Mutating a minibinder against a SnoaL-like domain-containing protein

The target is a SnoaL-like domain-containing protein from Pseudomonadota.

Target sequence: MQYQTTLGRDELVDLALNKYFANVDAKNLDAVLDCFHDNAMITVQTAFTTHVGREGIKRMFVDFMESYETIIHRDFTCTIDEKNGRIAASFTAELKDHDGNTILLENTNFWRIRGDKFQEVYIYMSGANPLV

Starting binder sequence: SRAMEELELLRKNFADAQKKAAEGMPKEDAIEYLMNIIRALNTLKQKANEKEKKEIEELIKKVEEMLKKLQ

In silico complex, binder last:
């Protein structure tokens, strides 16, 4: 509850799905990083792996974007709590590595928003963590 | 080890938090940064061996000391 967001429901959905995921899929690093506070955190809970601060998050995304030829996030189901600045989404992550193998993950993200940017992201994956 | 690599990144995060706080980062932002570092260290402990846990706990103590001074 400590965080207050300046965004309404449609803007929260836009932040998570378009400003964030569509730009992750497009490998637009700068646009993805702009979604985060400089002191933000991403935790992949199912892998006990945390990326802290803009530098840690940048390092993770550089590695992720270089590791896969194709990145697709699709089939979103979102739950929004405007009052408390929360977004939850379930989705399919479809990754193609450079050897042509397809990896499918059924993931859930839980975002905590402060103002108009992500402060904390919690990720739960159905398989091995590609965000190392 | 992988846990030690992650610990080194978190040591750099703490140094960065100290630097930014000294440079005038708003108190609330510094508190959130330090709390995130502690959360990351506690997560890292879950996959660390006993020697690595001791190093992680030492850093937690230092981060908690700074957090206490800000609160």
């Amino acid at each position: 509850m400590q965080y207050q967001t300046t965004l309404g429901r449609d803007e929260l959905v836009d932040l998570a799905l378009n400003k964030y995921f569509a730009n992750v899929d497009a490998k637009n690093l700068d646009a993805v990083l702009d979604c985060f506070h400089d002191n933000a955190m991403i935790t992949v809970q199912t892998a006990f792996t945390t990326h802290v601060g803009r530098e840690g998050i940048k390092r993770m995304f550089v590695d992720f974007m270089e590791s896969y030829e194709t990145i697709i996030h699709r089939d979103f189901t979102c739950t929004i709590d405007e009052k408390n600045g929360r977004i939850a989404a379930s989705f399919t992550a479809e990754l193609k590595d450079h050897d042509g193998n397809t990896i499918l993950l059924e993931n859930t993200n839980f975002w905590r928003i402060r103002g108009d940017k992500f402060q904390e992201v919690y990720i739960y994956m159905s398989g091995a963590n590609p965000l190392v | 080890s992988r846990a030690m690599e992650e610990l080194e990144l978190l040591r750099k995060n703490f140094a960065d938090a100290q630097k930014k706080a000294a440079e005038g980062m708003p108190k609330e932002d510094a508190i959130e940064y330090l709390m995130n570092i502690i959360r990351a260290l506690n997560t890292l402990k879950q996959k660390a061996n006993e020697k690595e846990k001791k190093e992680i706990e030492e850093l937690i103590k230092k981060v908690e000391e700074m957090l206490k001074k800000l609160q």

Every structure and binding outcome here comes from a computed prediction, not a measurement.

The starting binder is our first template. Is it predicted to bind better with Lys47 to Glu, in its second helix, where the lysine lies against target Phe48 and hydrogen-bonds to that residue's backbone and to target Thr49? No, worse. The mutant cannot be placed reliably on the target. Glutamate is shorter and cannot donate hydrogen bonds as lysine does, which may explain the loss.

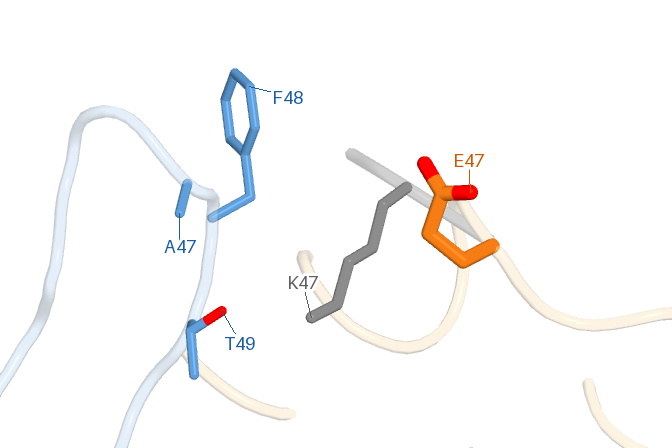
Lys47 to Glu, with the old side chain gray, the new one orange, and target Ala47, Phe48 and Thr49 blue. The close-ups each come from a single predicted structure, whose polar contacts are dashed; some don't hold up in repeat predictions, and the text doesn't count them.

Binder Asp29, in the same helix, forms a salt bridge with target Arg114 and a backbone hydrogen bond to target Asn39. How does Asp29 to Tyr affect recognition? Predicted recognition suffers, and the binding mode becomes uncertain. Tyrosine probably sacrifices the charge pairing while adding bulk.

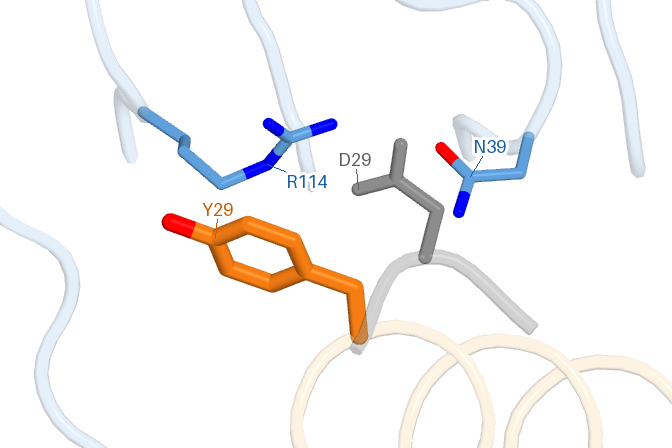
Asp29 to Tyr beside target Asn39 and Arg114.

Asn13, in the binder's first helix, touches target Val52 and hydrogen-bonds to its backbone, while binder Ile37 only grazes that valine. Following Asn13 to Gln and Ile37 to Asn, how does the mutant compare with the template? It is predicted to bind worse, with no dependable placement. A longer amide might miss the backbone, or losing isoleucine might loosen the binder's core.

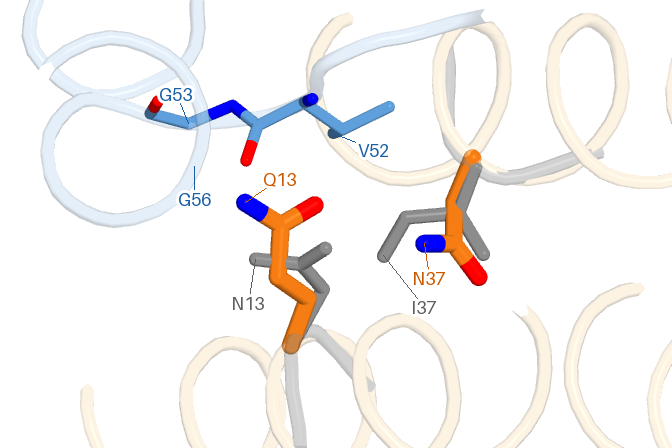
Asn13 to Gln and Ile37 to Asn, overlaid on the template's pose near target Val52, Gly53 and Gly56.

Binder Leu10 rests on target Val52, and binder Asn36 meets target Met41 and hydrogen-bonds to the backbone of target Asn39. How do Leu10 to Met and Asn36 to Arg look for binding? Poor: modelled binding deteriorates. The new contacts are uncertain. A long, charged arginine may fit badly beside target Met41, but either mutation could be responsible.

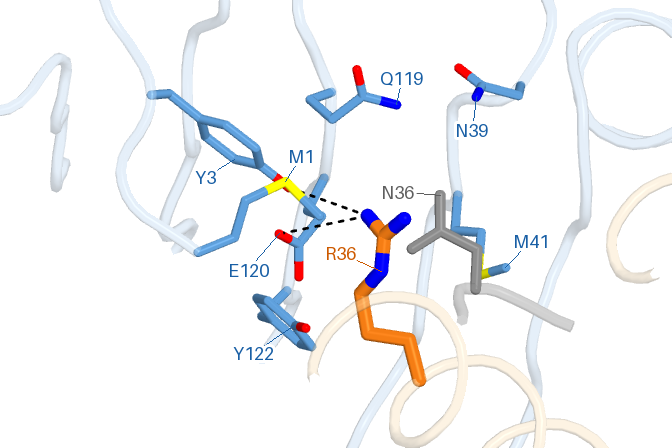
Asn36 to Arg among target residues including Asn39, Met41 and Glu120.

Binder Glu6 brushes target Phe48, Thr49 and Thr50. Is Glu6 to Leu, together with Leu10 to Arg at the contact with target Val52, a gain, a loss or a wash? A predicted loss, without a clear docking arrangement. Putting a charge against a nonpolar valine is one plausible cause.

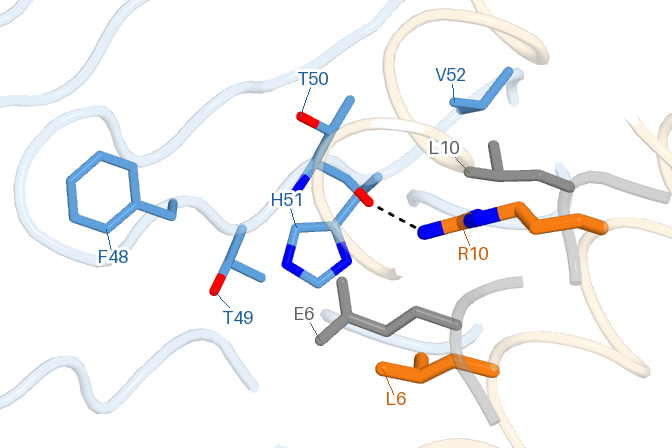
Glu6 to Leu and Leu10 to Arg along the target strand from Phe48 to Val52.

Does the binder do better with Asn36 to Ile alone, replacing the amide that meets target Met41 and the backbone of target Asn39? Yes, predicted binding is far better. Isoleucine gives up the hydrogen bond but touches both Met41 and Val52 of the target. Covering these nonpolar side chains appears to be worth more than the polar contact. This mutant becomes the template.

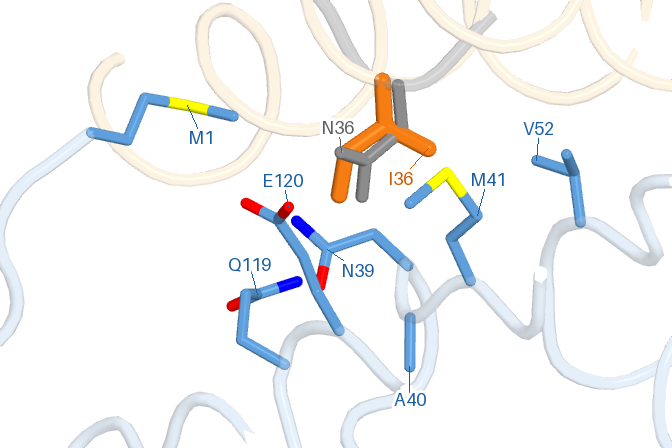
Asn36 to Ile with target residues including Asn39, Met41 and Val52.

Binder Asn13 holds target Val52, and binder Gln46 leans on target Phe48. Binder Glu32 hydrogen-bonds to target Tyr3 and touches target Met1 and Gln119, close to the like charge of target Glu120. What do Asn13 to Leu, Glu32 to Ser and Gln46 to Met do to recognition? It suffers greatly in the prediction, and no reliable complex emerges. Leucine's side chain cannot hydrogen-bond and serine has little reach, which may outweigh any relief of charge repulsion.

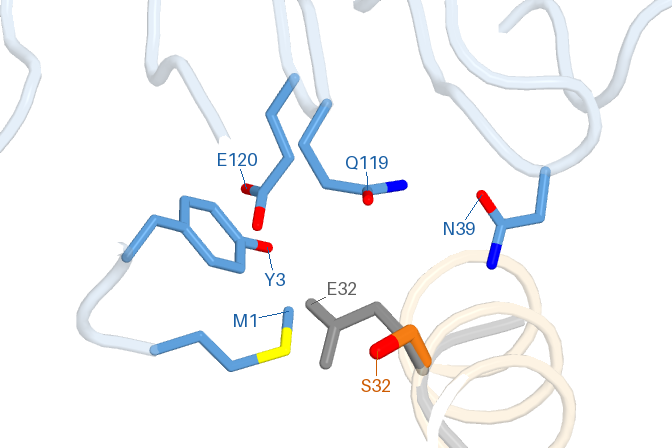
Glu32 to Ser, overlaid on the template's pose near target Met1, Tyr3, Gln119 and Glu120.

Binder Glu6 still skims target Phe48 through Thr50, and the backbone of binder Asp29 bonds to target Asn39. After Glu6 to Arg and Asp29 to Gly, how does the mutant compare? It is expected to bind far worse than the template, and its position is unresolved. Glycine could make the second helix too flexible, though arginine may share the blame.

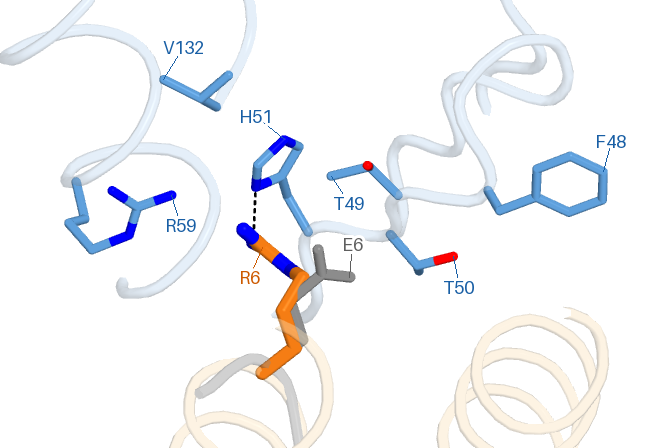
Glu6 to Arg with target Phe48, Thr49, Thr50 and Arg59.

Binder Asn42 has no lasting target contact, while binder Thr43 sits against target Phe48. How do Asn42 to Glu and Thr43 to Ile look? Promising: computed binding improves. Binder Ile43 touches target Phe48 and Thr50, Glu42 finds no steady partner, and binder Tyr33 loses contact with target Val52. A more hydrophobic side chain beside the aromatic ring could help, but neither mutation is tested alone. Both enter the template.

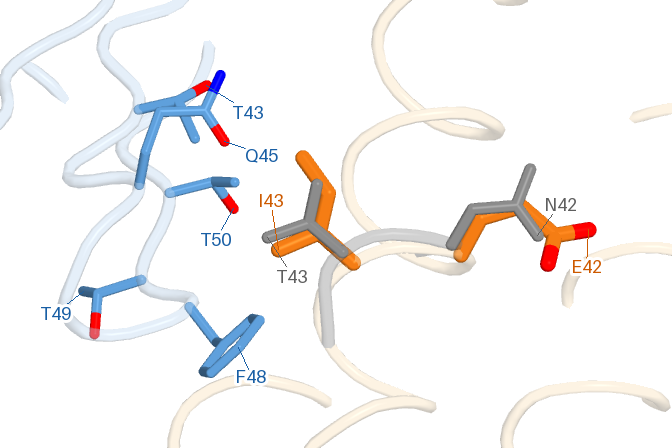
Asn42 to Glu and Thr43 to Ile near target Thr43, Phe48 and Thr50.

Binder Leu9 lies against target Arg59, whereas Met25 in a binder loop and Lys54 in its third helix make no steady target contact. Are Leu9 to Asp, Met25 to Glu and Lys54 to Ala a gain, a loss or a wash? A predicted gain. Asp9 forms a salt bridge with target Arg59. Binder Ile36 also reaches target Glu120, and binder Ile43 trades target Thr50 for target Thr43. The charge pair is a plausible explanation, although credit belongs to the set. All three are carried forward.

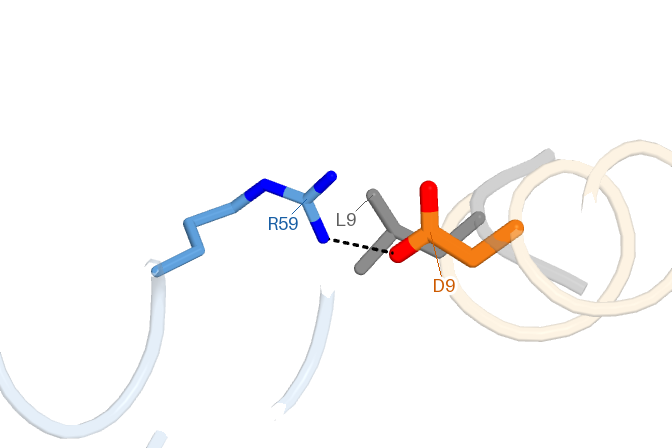
Leu9 to Asp beside target Arg59.

Is binding better with Glu5 to Pro and Lys19 to Arg, at first-helix binder positions with no regular target partner? No, it is predicted to be worse. Neither new residue engages the target, though binder Met35 now touches target Met1 and binder Ile43 regains target Thr50. These contacts do not explain the decline; proline may disturb the helix.

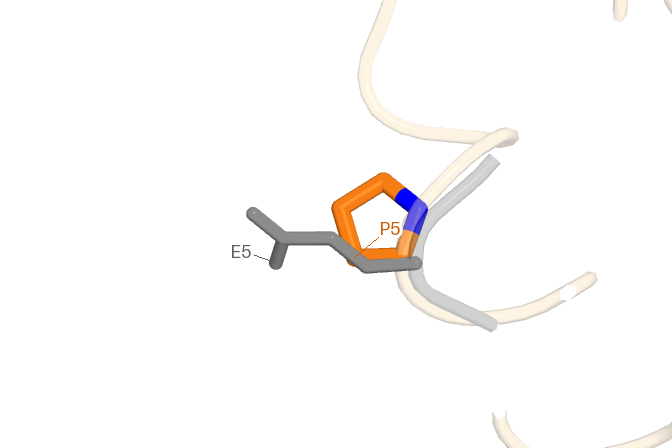
Glu5 to Pro, with no target residue near enough to draw.

Lys69, in the binder's third helix, also lacks a steady target contact. What effect does Lys69 to Ala have on recognition? Modelled recognition suffers. Alanine likewise stays clear, and binder Met35 picks up target Met1, so the contacts offer no evident reason.

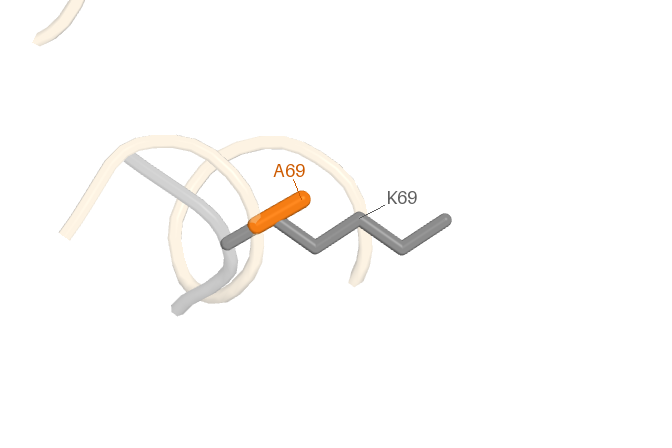
Lys69 to Ala, with no target residue within drawing range.

Binder Arg39 touches target Met41, pairs with target Glu120 and hydrogen-bonds to target Tyr122. Binder Ala40 sits on target Thr50, while binder Ile37 has no consistent partner. Following Ile37 to Leu, Arg39 to Trp and Ala40 to His, how does the mutant compare with the template? Its predicted binding is far worse, with no trustworthy placement. Tryptophan cannot keep the salt bridge, and histidine may crowd a space suited to alanine.

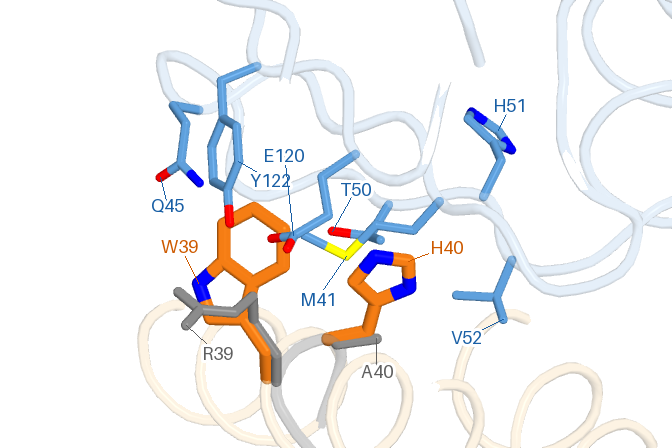
Arg39 to Trp and Ala40 to His, overlaid on the template's pose near target Met41, Thr50, Glu120 and Tyr122.

Neither Gln18 nor Met35 of the template consistently touches the target. How do Gln18 to Lys and Met35 to Lys look? Unfavorable: computed binding weakens. Lys35 reaches target Met1, while binder Glu32 loses target Gln119. That exchange may be costly, but the cause is unclear.

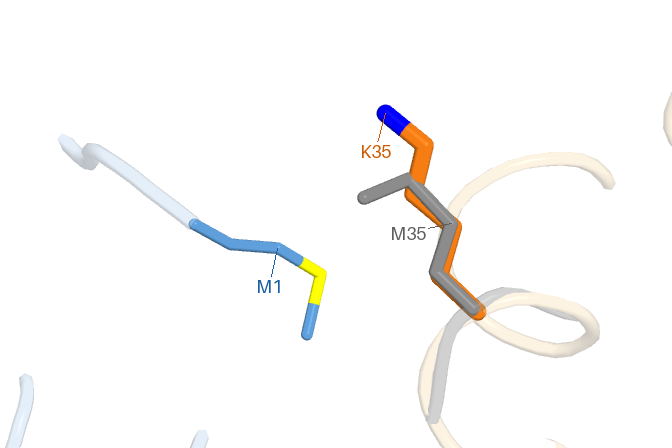
Met35 to Lys beside target Met1.

Binder Ile36 nestles against target Met41, Val52 and Glu120. Is Ile36 to Met a gain, a loss or a wash? A large predicted loss. Methionine keeps target Met41 and Glu120 but misses Val52, suggesting that isoleucine's branched shape matters as well as its hydrophobicity.

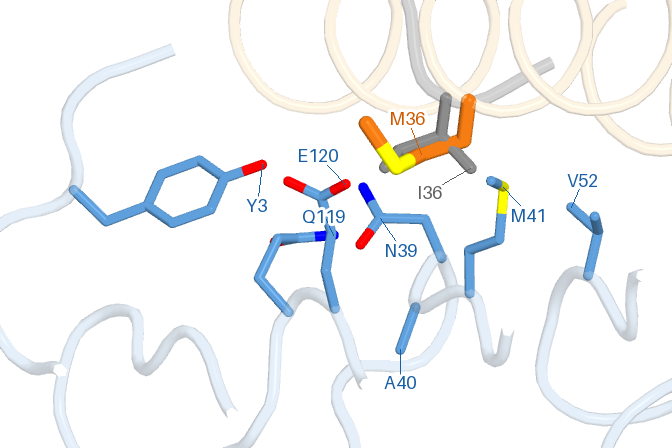
Ile36 to Met among target Met41, Val52 and Glu120.

Does the binder do better with Ile36 to Gln, against those same target residues? No, it is predicted to bind far worse. Glutamine keeps target Met41 and Glu120 and hydrogen-bonds to target Gln119, but it too misses Val52. The binder's first helix gains contacts, yet its Asn13 and Asp29 lose their hydrogen bonds and Asp29 its salt bridge. The interface seems to shift into a poorer arrangement.

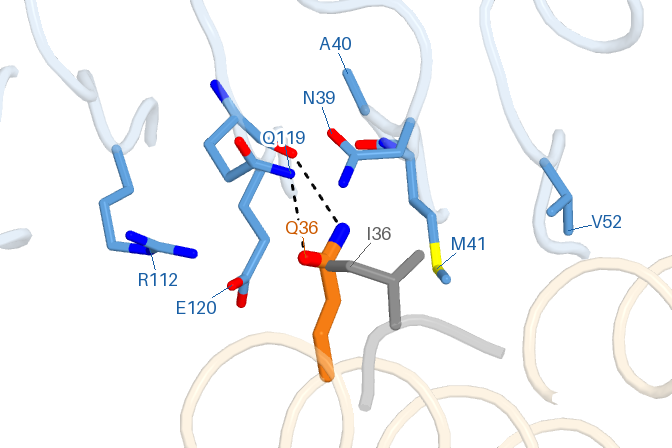
Ile36 to Gln among target Met41, Val52, Gln119 and Glu120.

The best design carries Leu9 to Asp, Met25 to Glu, Asn36 to Ile, Asn42 to Glu, Thr43 to Ile and Lys54 to Ala. It is predicted to bind far better than the start, with a confidently modelled interface.

Final binder sequence: SRAMEELEDLRKNFADAQKKAAEGEPKEDAIEYLMIIIRALEILKQKANEKEKAEIEELIKKVEEMLKKLQ

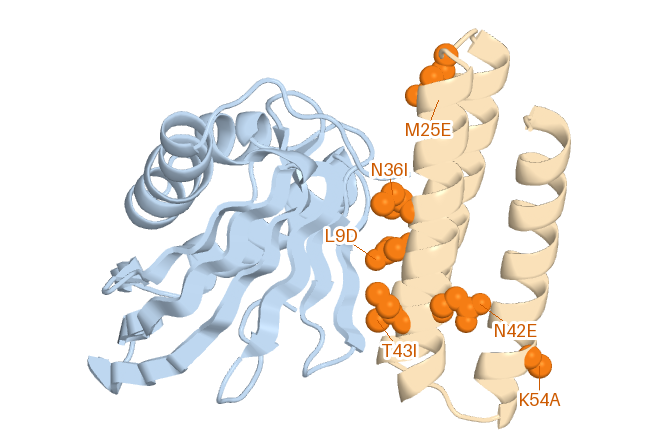
The final complex, with the target pale blue, the binder pale orange and side chains that differ from the start as orange spheres.

The predictions favor a binder whose second helix carries most of the interface, supported by the first. The clearest preference is isoleucine at binder position 36, spanning target Met41 and Val52; asparagine, methionine and glutamine all fare far worse. Hydrophobic Ile43 against target Phe48 and acidic Asp9 opposite target Arg59 also appear suitable, though each arrives with other mutations.

Around these, the predictions favor keeping binder Lys47 as a hydrogen-bond donor to target Phe48 and Thr49, and binder Asp29 opposite target Arg114. Combined mutants suggest, less firmly, keeping the binder's nonpolar Leu10, short amide Asn13, long polar Glu32, positive Arg39 and small Ala40. They argue against proline in the first helix, added bulk at position 40, and new hydrogen bonds at position 36 that come at the cost of contact with target Val52.